# Shaping a nanobody for a RelE/ParE family toxin

A helical surface that mixes hydrophobic and charged side chains poses a chemical problem: a binder must cover the nonpolar patches without burying charges that have no partner. Here that surface belongs to a type II toxin-antitoxin system RelE/ParE family toxin from Sphingomonadales, and the binder is a nanobody. All structures and binding outcomes below are computer predictions, not measurements.

Target sequence: MLGLRWEADALLQFELLIQFVRDRDERAAEALARRIGDGAERIRHFPESGRPGRVDGTRELIVHPNYLVVYQIVPESIDIIRLLHSRQRYP

Starting nanobody: QVQLVESGGALVQPGGSLRLSCAASGFTSRHSVLRWYRQAPGKEREWVAGMIILVGATSYEDSVKGRFTISRDDARNTVYLQMNSLKPEDTAVYYCNVKDKGDYWGQGTQVTVSS

Computed backbone of the complex, before any changes:
């Protein structure tokens, strides 16, 4: 089973989102963080559950009604490369 | 005010293991990210690994993946860096850092990997 890791930018995006929510409602921030974390952990168990991403070689998984992660399956790991709001434009 | 104290640095032989600790006191949010950095003599400080404490989401610099592991003990308000398969290149002062409305650093702990 491949290990799950977050790229540094993706971890920062997660941190900034949680701090934004925390400034308004700490319990909501905790609930959001847990939901996103749990969703990401499901990728480790079911790597192909995400839909094909907009960038070749990536997948997307909706981890919360308003948020998705973009990840890659590479030979040595599953890398979460972005955390995005569902309406956010990318790449 | 958040205060951070690193401990566990030592002299070890190549291939050996160490566990570093970062004990935090003061107000720490569980959604904070704790990061480990290291700085070898004459080099810039470099990021090594990070964890969002609440959920245990982790990230590692490429040269340490598979060898280093962040873990936490919420009861002691402490985060650990388990370092296995140590190499001379890992020789550095290791610092923990927390960003929680401020940018807080410990004093550092020396890790030396030498024959």
């Amino acid at each position: 089973m491949l290990g799950l890791r977050w790229e540094a930018d993706a971890l920062l995006q997660f941190e900034l989102l949680i701090q934004f929510v925390r400034d308004r409602d700490e319990r909501a921030a905790e609930a959001l963080a847990r939901r996103i974390g749990d969703g990401a952990e499901r990728i480790r168990h079911f790597p192909e559950s995400g839909r094909p991403g907009r960038v070749d070689g990536t997948r997307e998984l909706i981890v919360h009604p308003n948020y998705l992660v973009v990840y890659q399956i590479v030979p040595e790991s599953i890398d979460i490369i972005r955390l995005l709001h569902s309406r956010q434009r990318y790449p | 005010q958040v205060q951070l104290v690193e401990s566990g640095g030592a002299l070890v032989q190549p291939g050996g293991s160490l566990r570093l600790s970062c004990a935090a006191s003061g107000f720490t949010s569980r959604h904070s990210v704790l990061r480990w950095y290291r700085q070898a003599p004459g080099k810039e400080r470099e990021w090594v690994a990070g964890m969002i404490i609440l959920v245990g989401a982790t990230s590692y610099e490429d040269s340490v993946k598979g060898r280093f592991t962040i873990s936490r003990d919420d009861a002691r308000n402490t985060v650990y860096l388990q370092m296995n398969s140590l190499k001379p290149e890992d020789t550095a002062v290791y610092y923990c850092n927390v960003k929680d409305k401020g940018d807080y650093w410990g004093q550092g702990t020396q890790v030396t990997v030498s024959s």

Numbering runs sequentially along each chain and follows no antibody scheme. Each candidate makes one or more changes to the parent, the best nanobody so far, and is compared with it.

## CDR1 and CDR2 against the target helices

What does V55D, in CDR2, do to the starting design?

Result: Computed binding goes down sharply. Binder V55 rests against target F14 and A33, whereas the aspartate candidate cannot be placed reliably. Bringing a charge onto this nonpolar patch probably strips it of water with little in return.

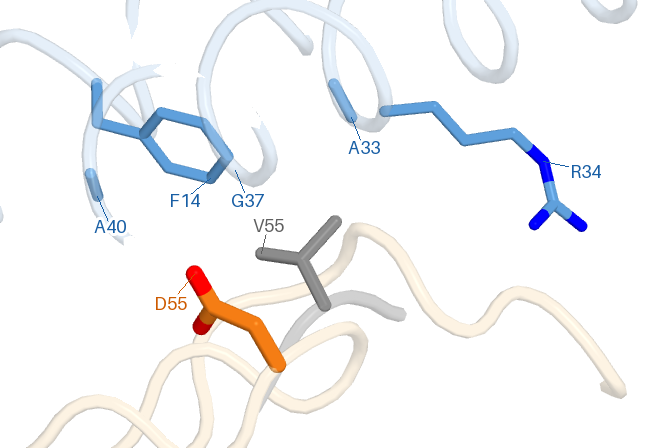
V55D near target F14, A33 and G37, with the old side chain gray, the new one orange and target residues blue. Throughout, dashed lines are the polar contacts of just the one model drawn; only those that persist from model to model count as bonds in the text.

How does S32T/I52N, spanning CDR1 and CDR2, fare?

Result: It is predicted to be deleterious. Binder I52 lies against target L11 and F14, which asparagine only grazes. Binder S32 has no lasting contact, and threonine just brushes target R22. Although binder V33 gains target L11, weaker nonpolar packing at position 52 is a plausible cause; neither change is tested alone.

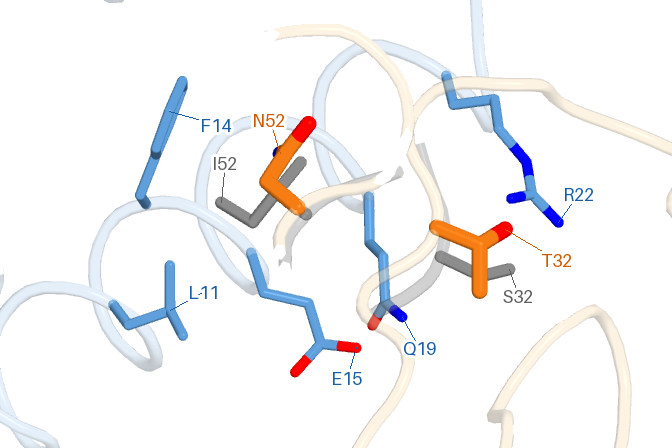
S32T/I52N with target L11, F14, E15, Q19 and R22.

Does exchanging one positive side chain for another, R30K in CDR1, matter?

Result: The change is predicted to be neutral, and the parent stays. Lysine loses arginine's salt bridge to target E30 and remains near the like charge of target R34. That bridge seems to contribute little overall.

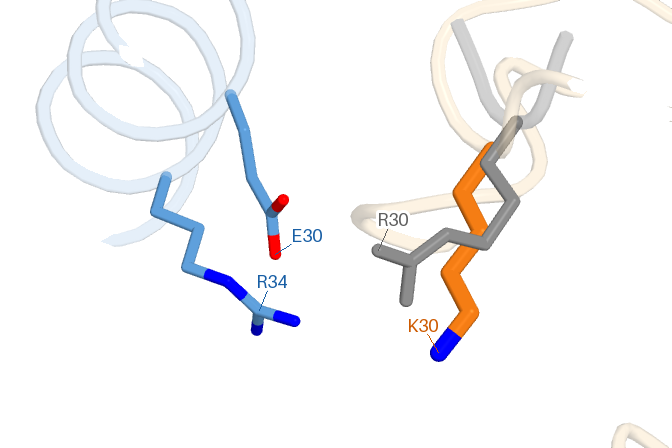
R30K beside target E30 and R34.

What follows from S59L in CDR2?

Result: It is expected to reduce affinity greatly. Binder S59 hydrogen-bonds to the backbone of target W6 and touches target L11. Leucine yields no dependable complex, perhaps because it lacks the hydroxyl and needs more room.

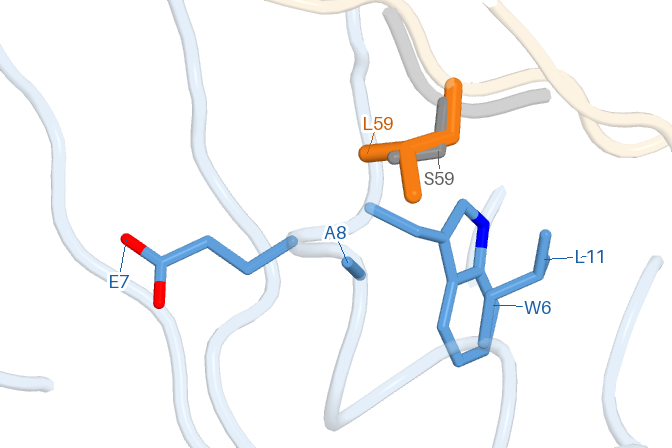
S59L overlaid on the parent's pose, with target W6, E7, A8 and L11.

What happens when the two loops change together in R30K/V55T?

Result: Computed binding goes down. Binder K30 has no stable partner, and T55 meets target G37 instead of F14 and A33. Elsewhere, binder V33 and I52 gain nonpolar contacts, while H31 loses target E26 and L54 loses target E30. Since R30K alone is neutral, the polar threonine is the likelier cause.

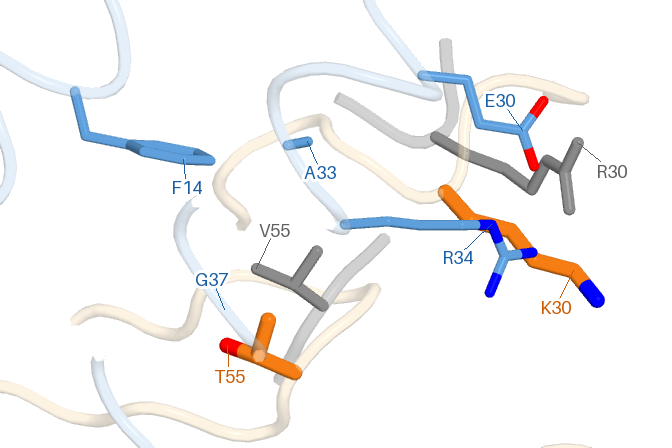
R30K/V55T among target F14, E30, A33, R34 and G37.

How does H31I, in CDR1, compare with the parent?

Result: It is predicted to be beneficial, and this candidate becomes the parent. Histidine contacts target I18, R22, E26 and A29; isoleucine keeps I18 and R22 and trades the others for E30. Binder S29 also gains a hydrogen bond to target E26, and framework K65 no longer sits near the like charge of target R5. A nonpolar side chain may better suit target I18 and the carbon stems of its charged neighbours.

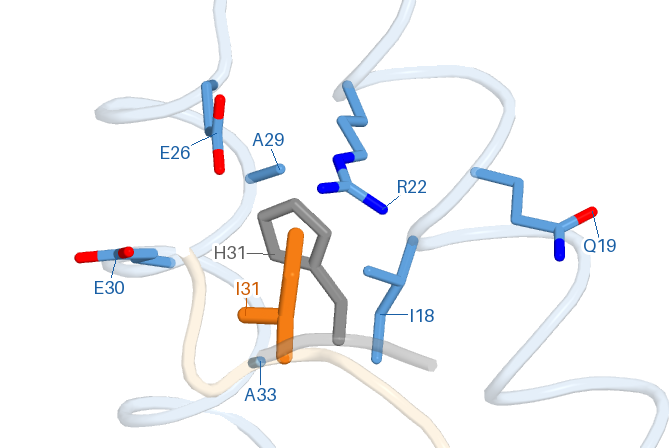
H31I with target I18, R22, E26, A29 and E30.

## Around the target strand and the adjoining helix

With H31I in place, what does R35H/S59Y do?

Result: It is predicted to be strongly deleterious. In the parent, CDR1 residue R35 forms a salt bridge with target E15, and binder S59 hydrogen-bonds to the backbone of target W6 and A8. The candidate has no trustworthy placement, and either change could be responsible.

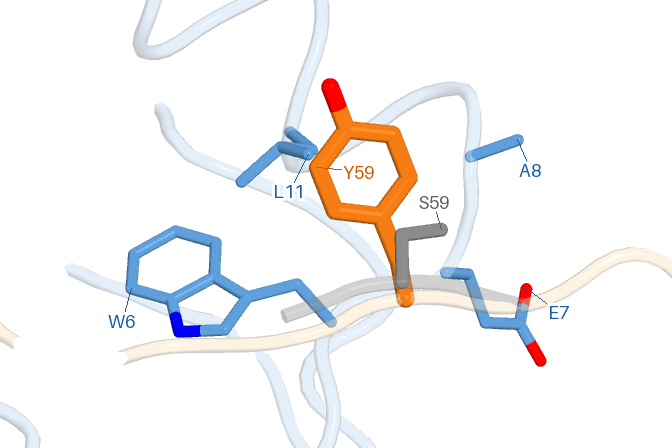
S59Y superimposed on the parent's pose, near target W6, E7, A8 and L11.

What is the effect of I31M/G50E?

Result: Computed binding drops steeply. In the parent, I31 contacts target I18, R22 and E30, while G50 in CDR2 just reaches target L11. No reliable complex emerges for the candidate. Glutamate may force bulk and charge into a tight space, but its effect cannot be separated from methionine's.

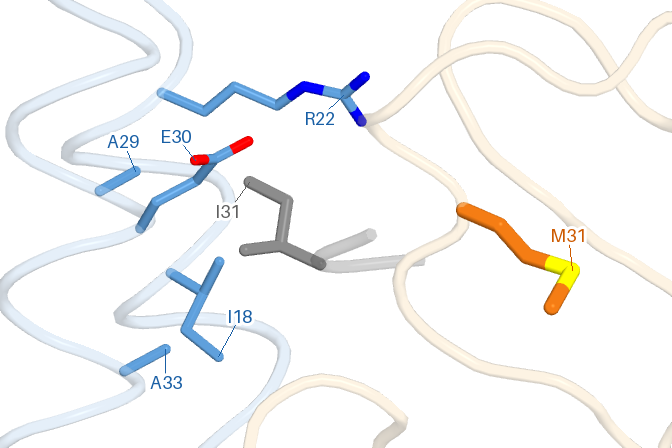
I31M laid onto the parent's pose, with target I18, R22 and E30.

How does S59L behave in the parent carrying I31?

Result: Again, it is expected to reduce affinity greatly. Leucine cannot make serine's side-chain hydrogen bonds to target W6 and A8, and the binding arrangement is uncertain. The gain at binder position 31 does not compensate.

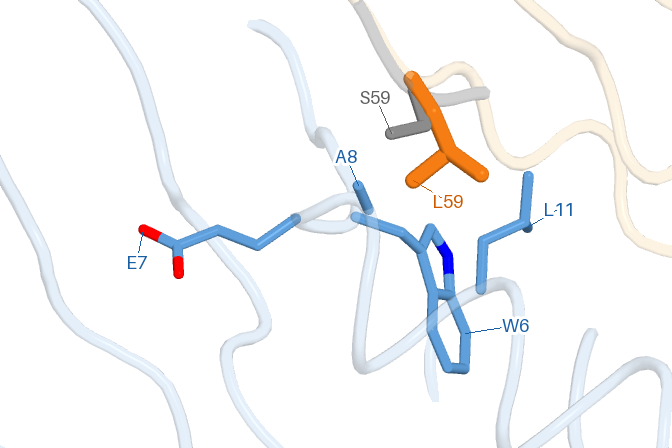
S59L overlaid on the parent's pose beside target W6, A8 and L11.

What about a negative charge there, S59E?

Result: The change is predicted to be highly deleterious. The model finds no convincing fit. Glutamate is polar, but it is longer than serine and lacks its hydroxyl donor, so it probably cannot engage the backbone of target W6 and A8 in the same way.

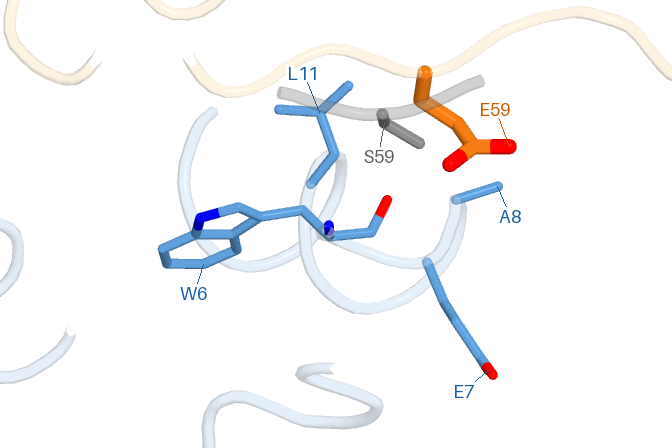
S59E near target W6, E7, A8 and L11.

And a positive charge, S59R?

Result: Computed binding falls far below the parent's. Serine's fit against target W6, A8 and L11 again gives way to an uncertain complex. With nonpolar, negative and positive replacements all disfavored, small size and hydrogen-bond geometry appear to matter here.

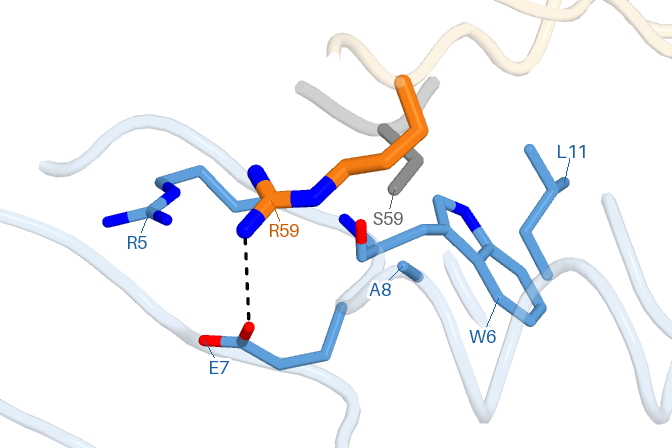
S59R with target R5, W6, E7, A8 and L11.

## The helical face and its charged rim

What does one extra carbon in CDR1, V33L, do?

Result: It is expected to enhance affinity and is carried forward. Valine contacts target E15, while leucine reaches target L11 as well. The added nonpolar contact plausibly outweighs the lost hydrogen bond between binder S29 and target E26.

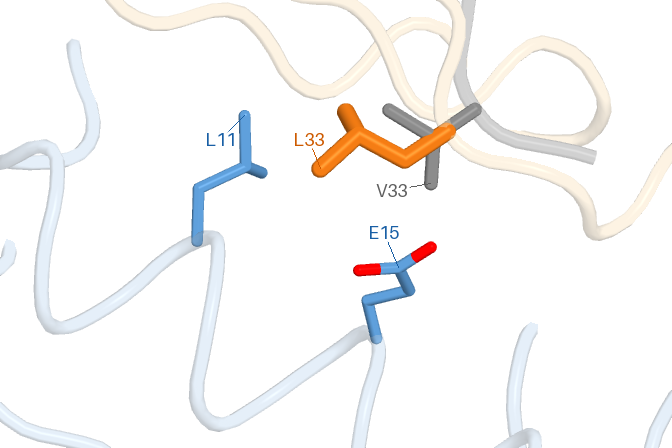
V33L beside target L11 and E15.

How does I31F/A57F, with a ring in both CDR1 and CDR2, fare?

Result: Computed binding goes up, and both changes enter the parent. Binder F31 keeps target I18 and R22, exchanges E30 for E26 and A29, and makes a backbone hydrogen bond to target Q19. Binder A57 touches only target W6, whereas F57 also covers F14 and G37.

In CDR3, K99 and D100 gain contacts with target Q19. Binder I52 shifts from target L11 to E15, L54 leaves target R34, and T58 loses its backbone hydrogen bond with target W6. The rings probably bury more surface, but neither can take the credit alone.

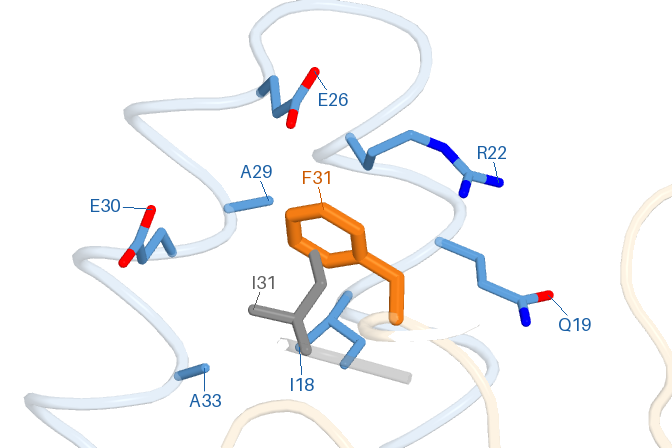
I31F among target I18, Q19, R22, E26 and A29.

What happens when F31H restores the original histidine?

Result: The change is predicted to be deleterious, so F31 stays. Histidine retains target I18, R22 and E26 but loses A29 and the hydrogen bond to Q19. Binder D100 also leaves target Q19, although binder S29 and F57 gain contacts. As with H31I, the comparison suggests that this position prefers a hydrophobic side chain to histidine.

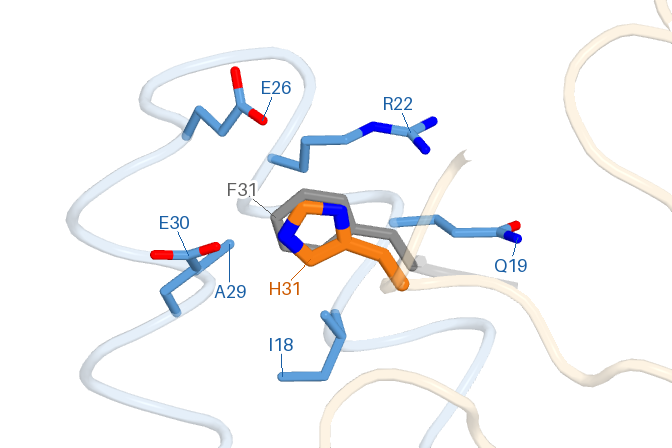
F31H with target I18, Q19, R22, E26 and A29.

Does moving a side-chain branch, I52L in CDR2, make a difference?

Result: It is predicted to be beneficial and joins the parent. Leucine keeps isoleucine's contacts with target F14 and E15 and adds I18. Binder L54 gains target A33, while S59 loses its packing against target L11. The isomers are equal in size, so shape is the likely explanation.

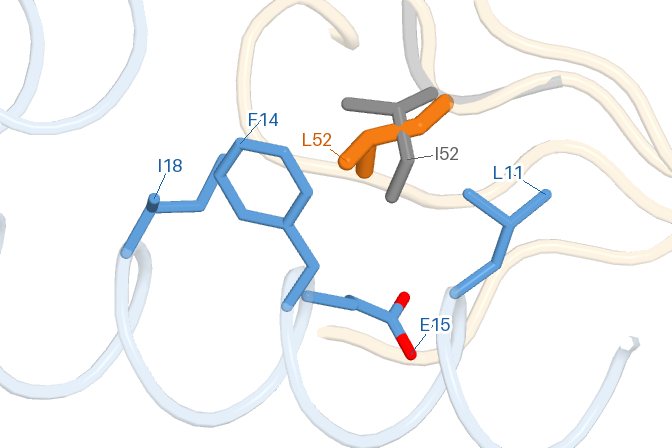
I52L near target L11, F14, E15 and I18.

What does nearby L54F do?

Result: Computed binding is essentially unchanged, and L54 is kept. Leucine lies against target E30 and A33, and phenylalanine extends to R34. Binder R30 and L52 also add packing, against target E30 and L11 respectively. The contacts do not explain why no benefit follows.

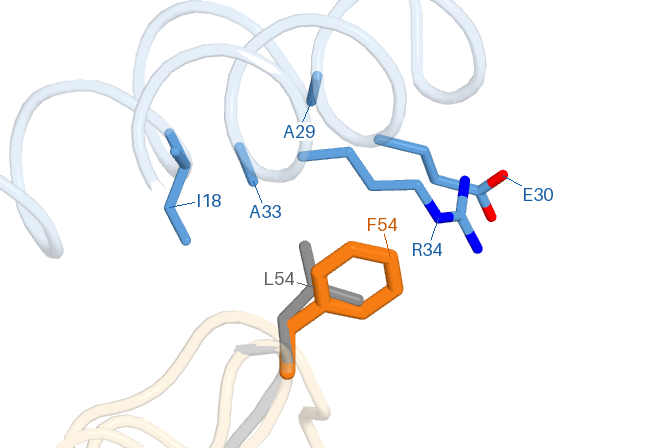
L54F beside target E30, A33 and R34.

What is the effect of R35G in CDR1?

Result: It is expected to reduce affinity, so R35 remains. Glycine gives up the salt bridge to target E15. Backbone hydrogen bonds from binder L33 to target E15 and from binder K99 to target Q19 also disappear. New contacts by binder S29, L33 and L52 apparently do not compensate, suggesting that the charge pair helps seat the nanobody.

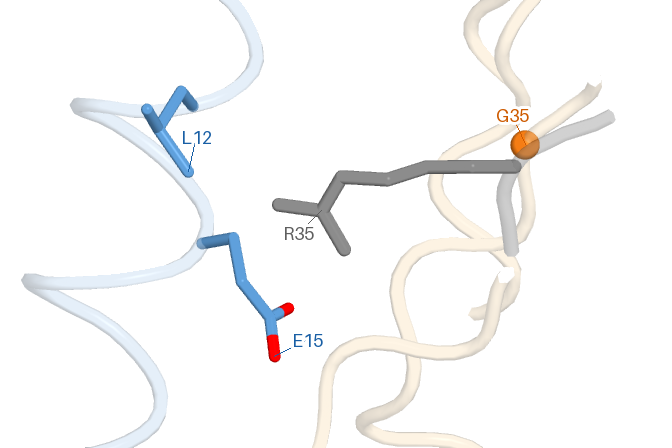
R35G with target L12 and E15.

## The interface as a whole

The best design carries H31F/V33L/I52L/A57F. Its computed binding is far better than that of the starting nanobody, and its interface is predicted with confidence.

Final sequence: QVQLVESGGALVQPGGSLRLSCAASGFTSRFSLLRWYRQAPGKEREWVAGMLILVGFTSYEDSVKGRFTISRDDARNTVYLQMNSLKPEDTAVYYCNVKDKGDYWGQGTQVTVSS

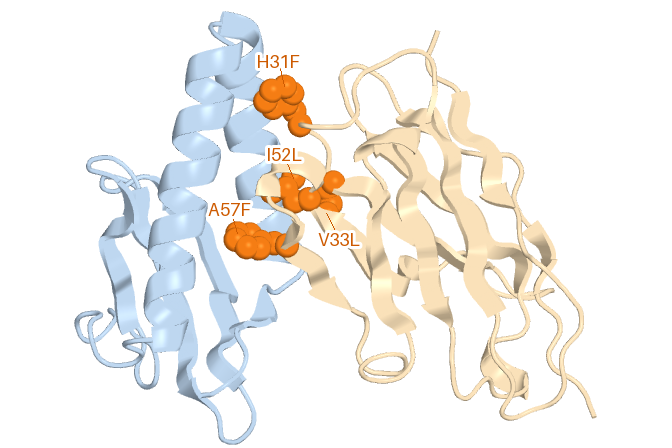
The final complex, with the target pale blue, the binder pale orange and side chains that differ from the start as orange spheres.

The predictions favor hydrophobic side chains shaped to the target's helices. In CDR1, that means phenylalanine at 31 over target I18, R22 and A29, and leucine at 33 reaching target L11. In CDR2, it means leucine at 52 against target F14 and I18, and valine at 55 against target F14 and A33. Phenylalanine at binder position 57 spans target W6 and F14, though its benefit is seen only together with I31F.

The predictions also favor keeping two polar anchors on the binder: the small S59 against the backbone of target W6 and A8, and R35 paired with target E15. Binder positions 30 and 54 are more forgiving, accepting lysine and phenylalanine respectively without computed gain. The changes to avoid are larger residues at 59, a negative charge at 55 and removal of the arginine at 35. On the weaker evidence of paired changes, the predictions also disfavor threonine at 55, asparagine at 52 and glutamate at 50.